Designing a minibinder for osmotically-inducible protein Y

The target is osmotically-inducible protein Y from Planctomycetota, possibly a single domain of it: MQEMTAIASNVHQALSTSPHFPGRHVEVEDSEGRVVLKGRVGSYFHKQMAQETVRRLDGVHEVENQLEVDWR

The starting binder is: SNLTPDEVYRSALMAIVDAMEDEPEKLTVKIIKRVFLEELKRLGLRFKDYEFLLENMIFNSPGVKSWVIEVVEERRAAQ

Folding the sequences together gives this model.
């Protein structure tokens, strides 16, 4: 049975409440503090804001930002 | 190896934070452009190859300003 980790839950909450990241449906994978972000965003700014929001969270040691930028 | 668009974009954002450390609320599009161009020069990169990133940053300039203000405030609180 696959369960969401505490880190993945914190990531979802941080992204959903961030004033700098308007994206909604970001997929989050966590393996012992290595966080992978997947999904689509509308700009490089928002992709970077997702990364900056996540990398400062407790227990996050590495962020692999796989968000795809849909910019012209 | 080379720098990805993501790495260049982040490097430029951090250069803006550094440039605006004293008065982040005064960030303007002119300053964003100046600092972005200076950062490309520092990295040995051609503007022609990265112009789309500057366009993206300017399009999001209100968000960039808000974020820069937050980062500077966090740095001050951590001192």
């Amino acid at each position: 049975m696959q369960e969401m980790t505490a880190i993945a839950s914190n990531v979802h909450q941080a992204l959903s409440t961030s004033p700098h990241f308007p994206g909604r449906h970001v997929e989050v994978e966590d393996s012992e503090g290595r966080v992978v972000l997947k999904g689509r965003v509308g700009s490089y700014f928002h992709k970077q804001m997702a990364q900056e929001t996540v990398r400062r969270l407790d227990g996050v040691h590495e962020v692999e930002n796989q968000l795809e930028v849909d910019w012209r | 190896s080379n720098l990805t668009p993501d790495e260049v974009y982040r490097s430029a954002l951090m250069a803006i934070v550094d440039a605006m450390e004293d008065e982040p609320e005064k960030l303007t599009v002119k300053i964003i452009k100046r600092v972005f161009l200076e950062e490309l020069k520092r990295l040995g990169l051609r503007f022609k190859d990265y112009e789309f990133l500057l366009e993206n940053m300017i399009f999001n300039s209100p968000g960039v300003k808000s974020w820069v203000i937050e980062v500077v405030e966090e740095r001050r609180a951590a001192q």

Every structure here is a prediction, and every outcome is computed from those structures rather than measured.

The template, meaning the best design so far, is initially the starting binder. In its helix 1, R10 forms a salt bridge with target E52, lies near target R55 and, like L13, touches target Q48. In helix 3, L53 meets target Y44 and V64 meets target F45. What does R10D/L13I/L53Q/V64I do?

Result: The mutant is computed to be strongly unfavorable. It has no reliable placement on the target. Putting an acid near target E52 may contribute, but the swaps cannot be judged separately.

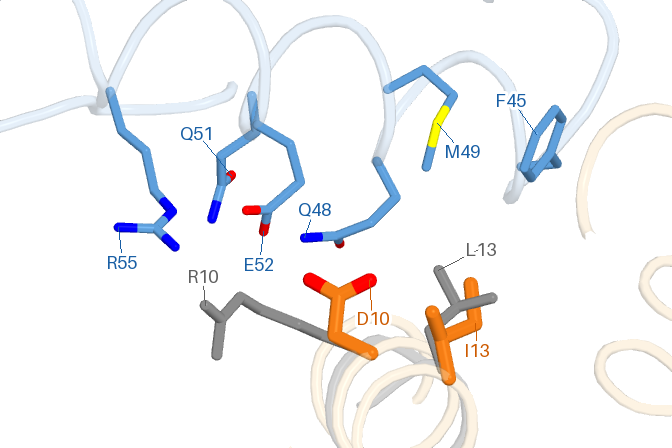
R10D and L13I, laid onto the template's pose near target Q48, E52 and R55, with old side chains gray, new ones orange and target residues blue. Dashes in these pictures mark polar contacts in a single prediction; the text goes by what most predictions agree on, which may be fewer bonds.

Binder D6, in helix 1, lies against target K47 and forms a salt bridge with it. How does D6A fare?

Result: This swap is computed to be strongly unfavorable. A6 only grazes target Y44, K47 and Q48. In this template, a methyl group apparently cannot make up for the lost charge pair.

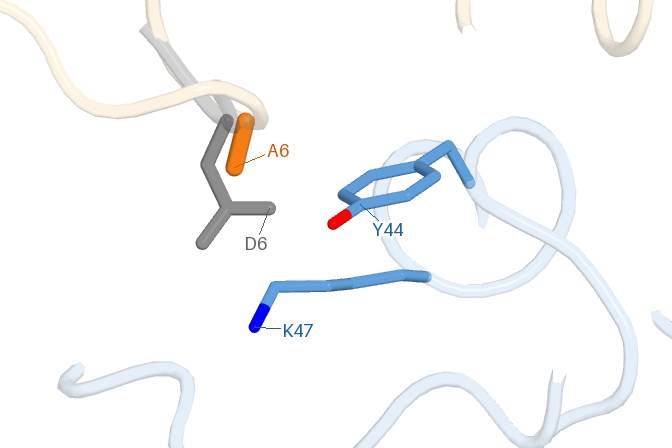
D6A beside target Y44 and K47.

Binder L13 touches target Q48. Along helix 3, F59 brushes target W71, V64 rests on target F45, and E74 pairs with target R56. What follows from L13S/F59D/V64A/E74G?

Result: The computed effect is strongly unfavorable, and the binding position becomes uncertain. Every side chain shrinks, so the combined loss of nonpolar surface and a salt bridge is a plausible cause.

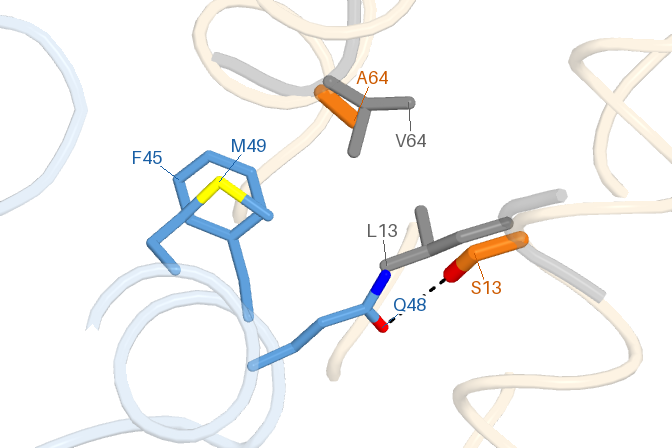
L13S and V64A near target F45, Q48 and M49.

Binder E70, in helix 3, hydrogen-bonds to H20 in a target loop. What is the effect of E70I?

Result: It is computed to be unfavorable. I70 still touches H20 but cannot hydrogen-bond through its side chain, and binder W67 loses contact with target E52. The histidine seems to prefer a polar partner.

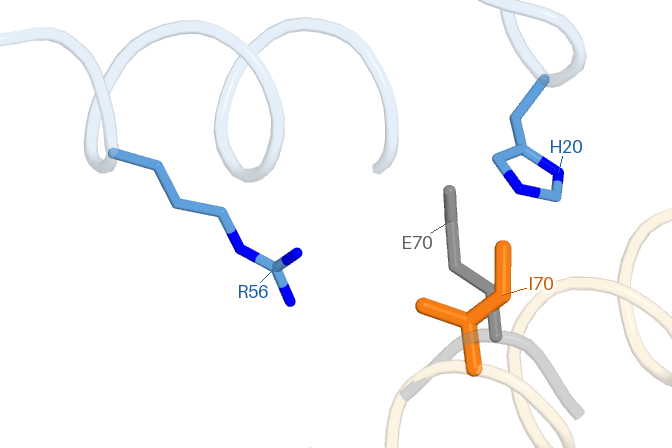
E70I with target H20 and R56.

Binder N56, in helix 3, sits against target S43, Y44 and W71 and hydrogen-bonds to the backbone of target Y44 and F45. Binder N60 touches that F45, G63 skims it and target H20, and R10 pairs with target E52. How does R10H/N56M/N60Q/G63Y compare?

Result: These swaps are together computed to be strongly unfavorable. No convincing complex emerges. Methionine cannot reproduce the hydrogen bonds of N56, and tyrosine may crowd the space left by glycine, though neither effect is isolated.

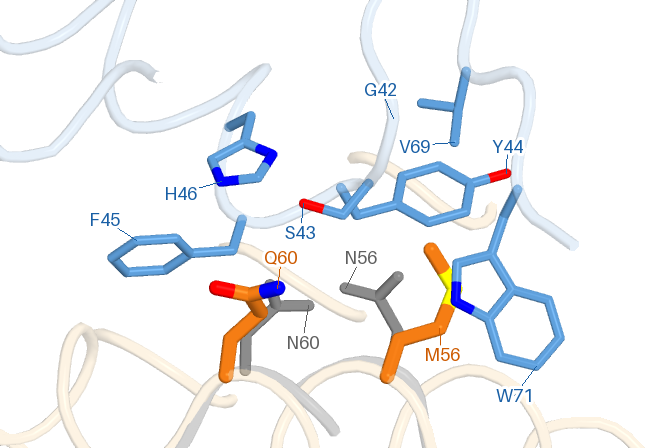
N56M and N60Q near target S43, Y44, F45 and W71.

Besides R10, binder E55 also makes a salt bridge, with target R72, and it leans on target W71. Binder F59 and S66 lightly touch target W71 and H20, respectively. What happens with R10L/E55R/F59Y/S66G?

Result: The mutant is computed to be unfavorable. Both salt bridges go, L10 hardly reaches target Q48 and E52, and the other new residues make only faint contact. The lost charge pairs could be responsible, as could a helix-loosening glycine.

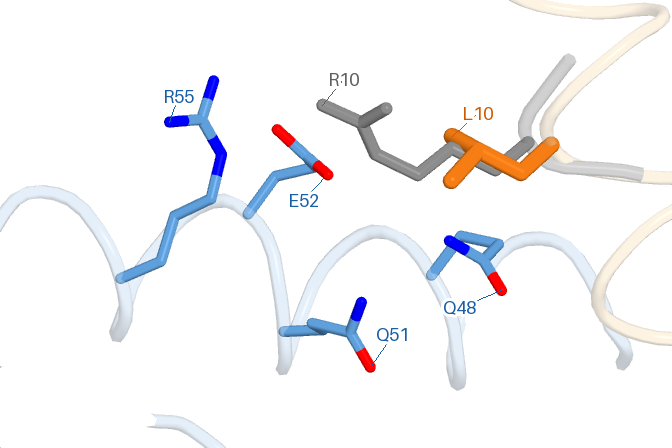
R10L facing target Q48, E52 and R55.

Binder M14, in helix 1, has no consistent contact with the target. What does M14W do?

Result: The swap is computed to be favorable, and this mutant becomes the template. W14 lies against target E52, while binder W67 gives up its contact there and binder L13 gains one with target F45. The broad indole ring probably reaches surface that methionine left unused.

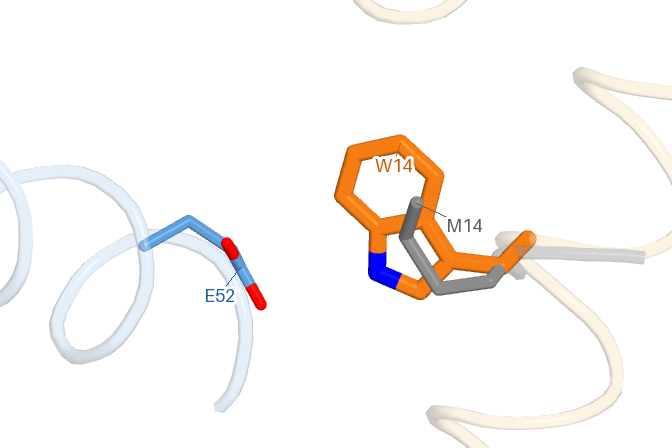
M14W next to target E52.

In this template, binder N56 still hydrogen-bonds to the backbone of target Y44 and F45 and touches target Y44 and W71. How does N56L fare?

Result: Leucine is computed to be strongly unfavorable, leaving the binder without a dependable pose. It resembles asparagine in size but has no polar tip, which suggests that the target backbone needs a hydrogen-bonding partner here.

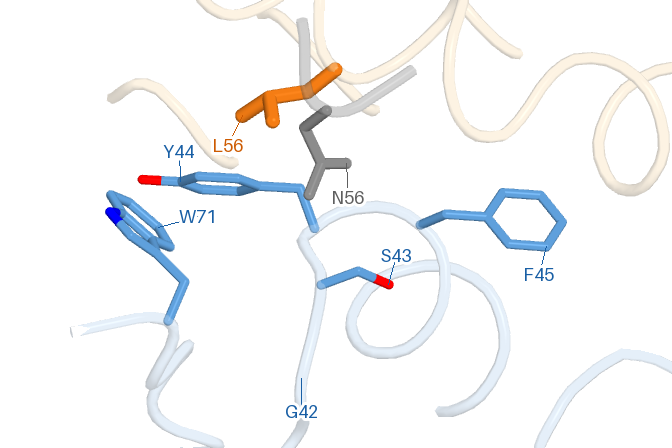
N56L by target S43, Y44, F45 and W71.

Binder V64 rests against the ring of target F45. What comes of V64Q?

Result: The change is computed to be strongly unfavorable. Q64 still touches F45, so the contacts alone do not explain the drop. A long, polar side chain may suit this aromatic surface less well than compact valine.

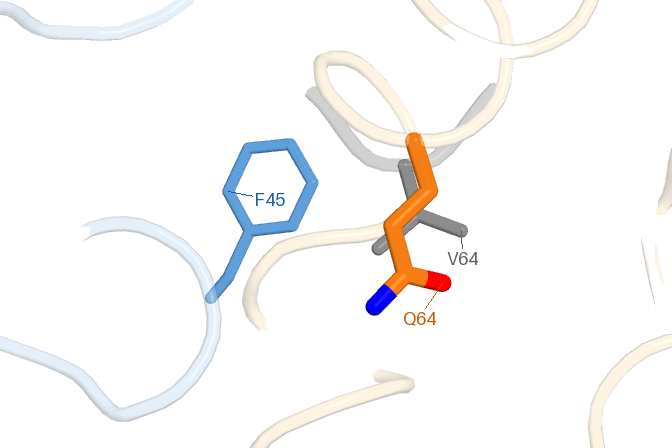
V64Q beside target F45.

Binder N56 offers an amide to the backbone of target Y44 and F45, next to target W71. What is the effect of N56D?

Result: Aspartate is computed to be favorable and joins W14 in the template. D56 keeps the backbone hydrogen bonds, adds one to target W71 and touches target S43. Binder L13 and W67 lose contact with target F45, while W67 regains target E52. A carboxylate likely suits this site because both oxygens can accept hydrogen bonds from nearby NH groups.

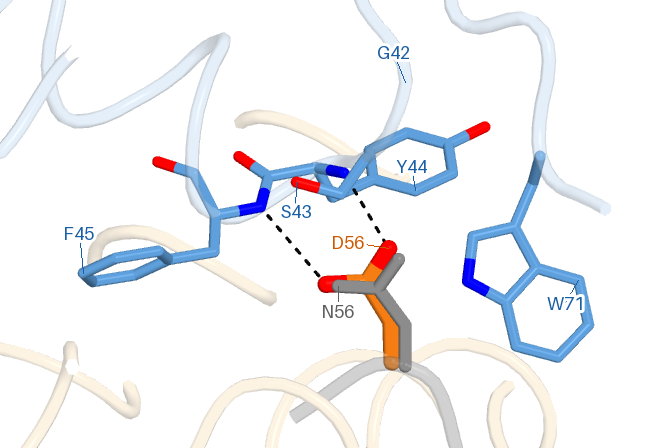
N56D by target S43, Y44, F45 and W71.

Binder D6 pairs with target K47, R10 touches target Q48, D56 bonds to the target backbone and W71, and N60 meets target F45. How does D6S/R10W/D56L/N60M compare?

Result: The set is computed to be strongly unfavorable, and its position on the target is unresolved. Leucine at binder position 56 had a similar effect alone, making it the leading suspect, though the other swaps may contribute.

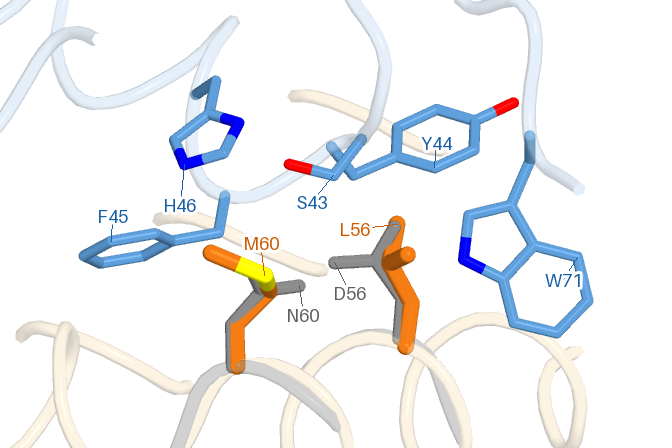
D56L and N60M, laid onto the template's pose near target Y44, F45 and W71.

Binder F52, in helix 3, lies against target Y44. What does F52L do?

Result: It is computed to be neutral, so the template stays. L52 loses the Y44 contact and just brushes target W71. The aromatic pairing appears dispensable.

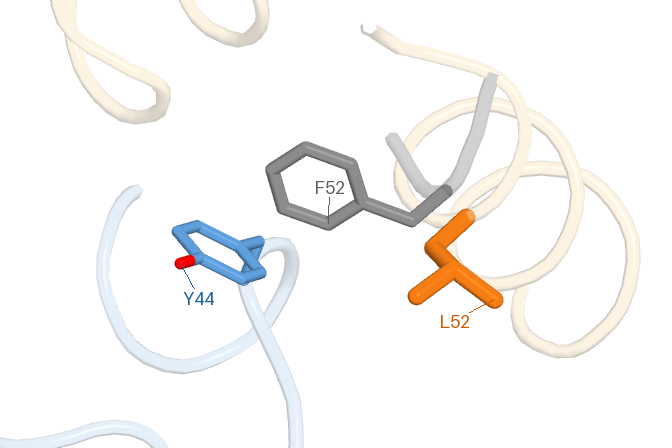
F52L near target Y44.

Binder R46 sits in a loop and makes no lasting target contact. What follows from R46S?

Result: The computed outcome is essentially unchanged, and the swap is not kept. S46 also makes no steady contact, presumably because this position lies outside the interface.

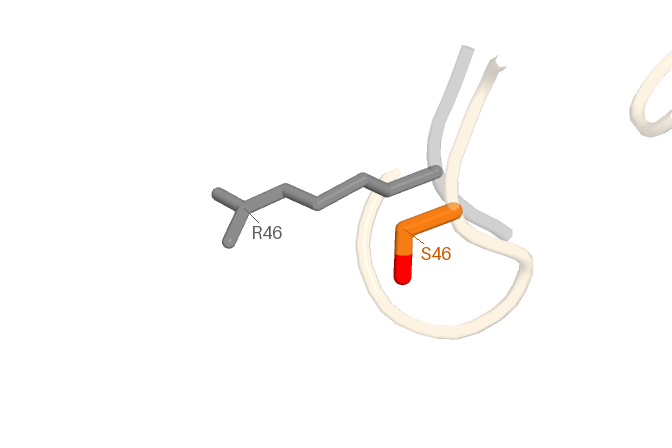
R46S, with no target residue close enough to be drawn.

The template retains binder F52 against target Y44. How does F52Y fare?

Result: Tyrosine is computed to be neutral and is not adopted. Y52 keeps the contact with Y44, although binder P5 loses its own. The hydroxyl finds no evident partner, and the position seems tolerant.

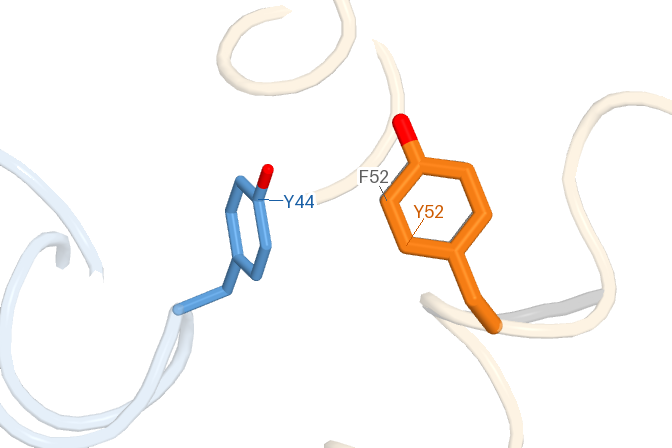
F52Y near target Y44.

Binder L13 makes a nonpolar contact with target Q48. What happens with L13T?

Result: The mutant is computed to be about level with the template, which stands. T13 both touches and hydrogen-bonds to Q48, and the backbone of binder R10 gains a hydrogen bond to it too. These bonds may offset the smaller nonpolar surface.

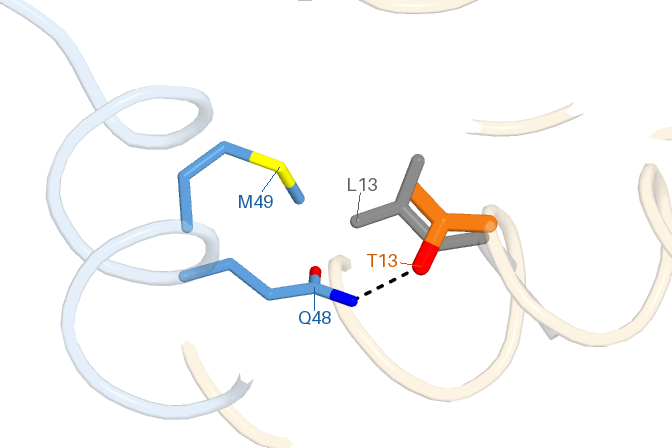
L13T with target Q48 and M49.

Binder Y9, in helix 1, contacts target Y44, F45 and Q48 and hydrogen-bonds to the F45 backbone. What is the effect of Y9G?

Result: Glycine is computed to be unfavorable. G9 scarcely meets F45 and Q48, and binder N60 and V64 also lose F45. New contacts from binder D6, R10 and A12, to target Q48, E52 and F45 respectively, do not compensate. The tyrosine probably helps seat both helices around F45.

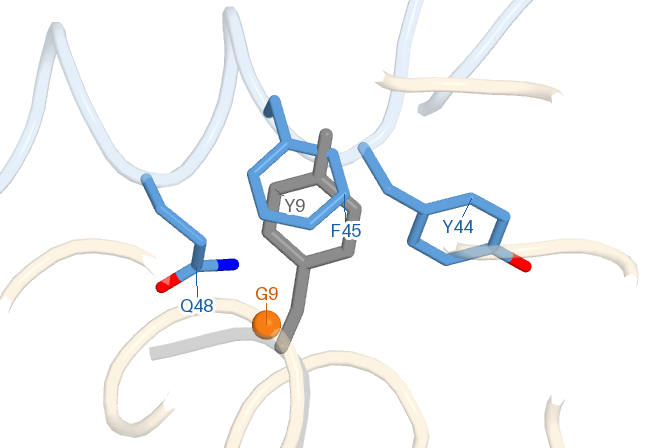
Y9G among target Y44, F45 and Q48.

Binder N60 touches target F45 from helix 3. What comes of N60T?

Result: The swap is computed to make little difference and is set aside. T60 keeps the contact, and binder L13 and W67 regain F45. However, binder W14 loses a hydrogen bond to target E52, and W67 leaves that residue. The gains and losses may cancel.

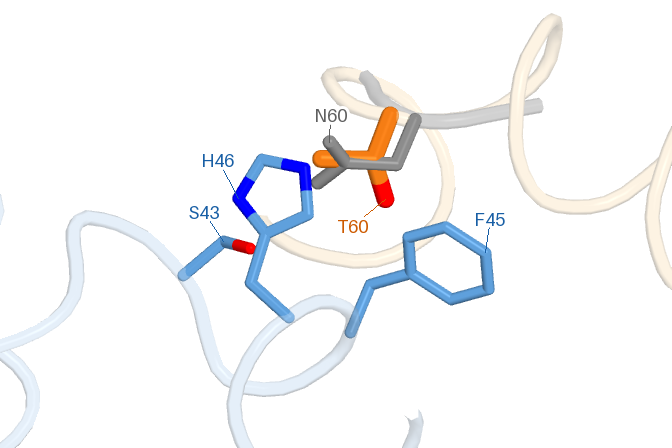
N60T near target S43, F45 and H46.

Binder D6 and E74 form salt bridges with target K47 and R56, respectively, while binder R10 touches target Q48 and binder F52 touches target Y44. How does D6A/R10G/F52L/E74Q compare?

Result: The combination is computed to be favorable and becomes the template. A6 now sits against target Y44 and K47, G10 grazes Q48, L52 rests on target W71, and Q74 hydrogen-bonds to R56. D6A alone was strongly unfavorable in the starting binder, so its effect seems to depend on its surroundings. Removing R10 might let helix 1 settle closer, but no single swap can be credited.

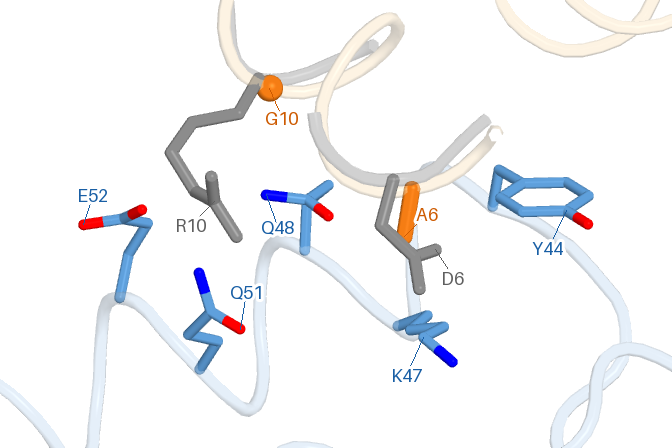
D6A and R10G near target Y44, K47, Q48 and E52.

This mutant is the best overall, carrying D6A/R10G/M14W/F52L/N56D/E74Q. It is computed to be far more favorable than the starting binder, with a confidently predicted interface.

Its sequence is: SNLTPAEVYGSALWAIVDAMEDEPEKLTVKIIKRVFLEELKRLGLRFKDYELLLEDMIFNSPGVKSWVIEVVEQRRAAQ

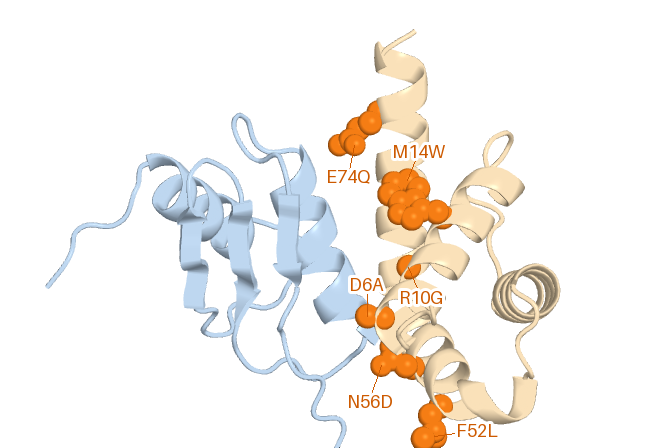
The final complex, with the target pale blue, the binder pale orange and side chains that differ from the start as orange spheres.

The predictions favor a binder that surrounds target Y44 and F45 and satisfies their backbone. At binder position 56, they call for a short hydrogen-bond acceptor, with aspartate ahead of asparagine. They also favor tyrosine at 9, compact nonpolar valine at 64, tryptophan at 14 against target E52, and a polar partner for target H20, such as glutamate, at 70.

Other binder positions look more flexible: 52 accepts phenylalanine, tyrosine or leucine, 13 and 60 accept threonine, and 46 accepts serine. Alanine at 6, glycine at 10 and glutamine at 74 are supported only as a group with L52, in a binder already carrying W14 and D56. The swaps the predictions most clearly advise against are leucine at 56, glutamine at 64, glycine at 9, isoleucine at 70, and alanine at 6 without the accompanying changes.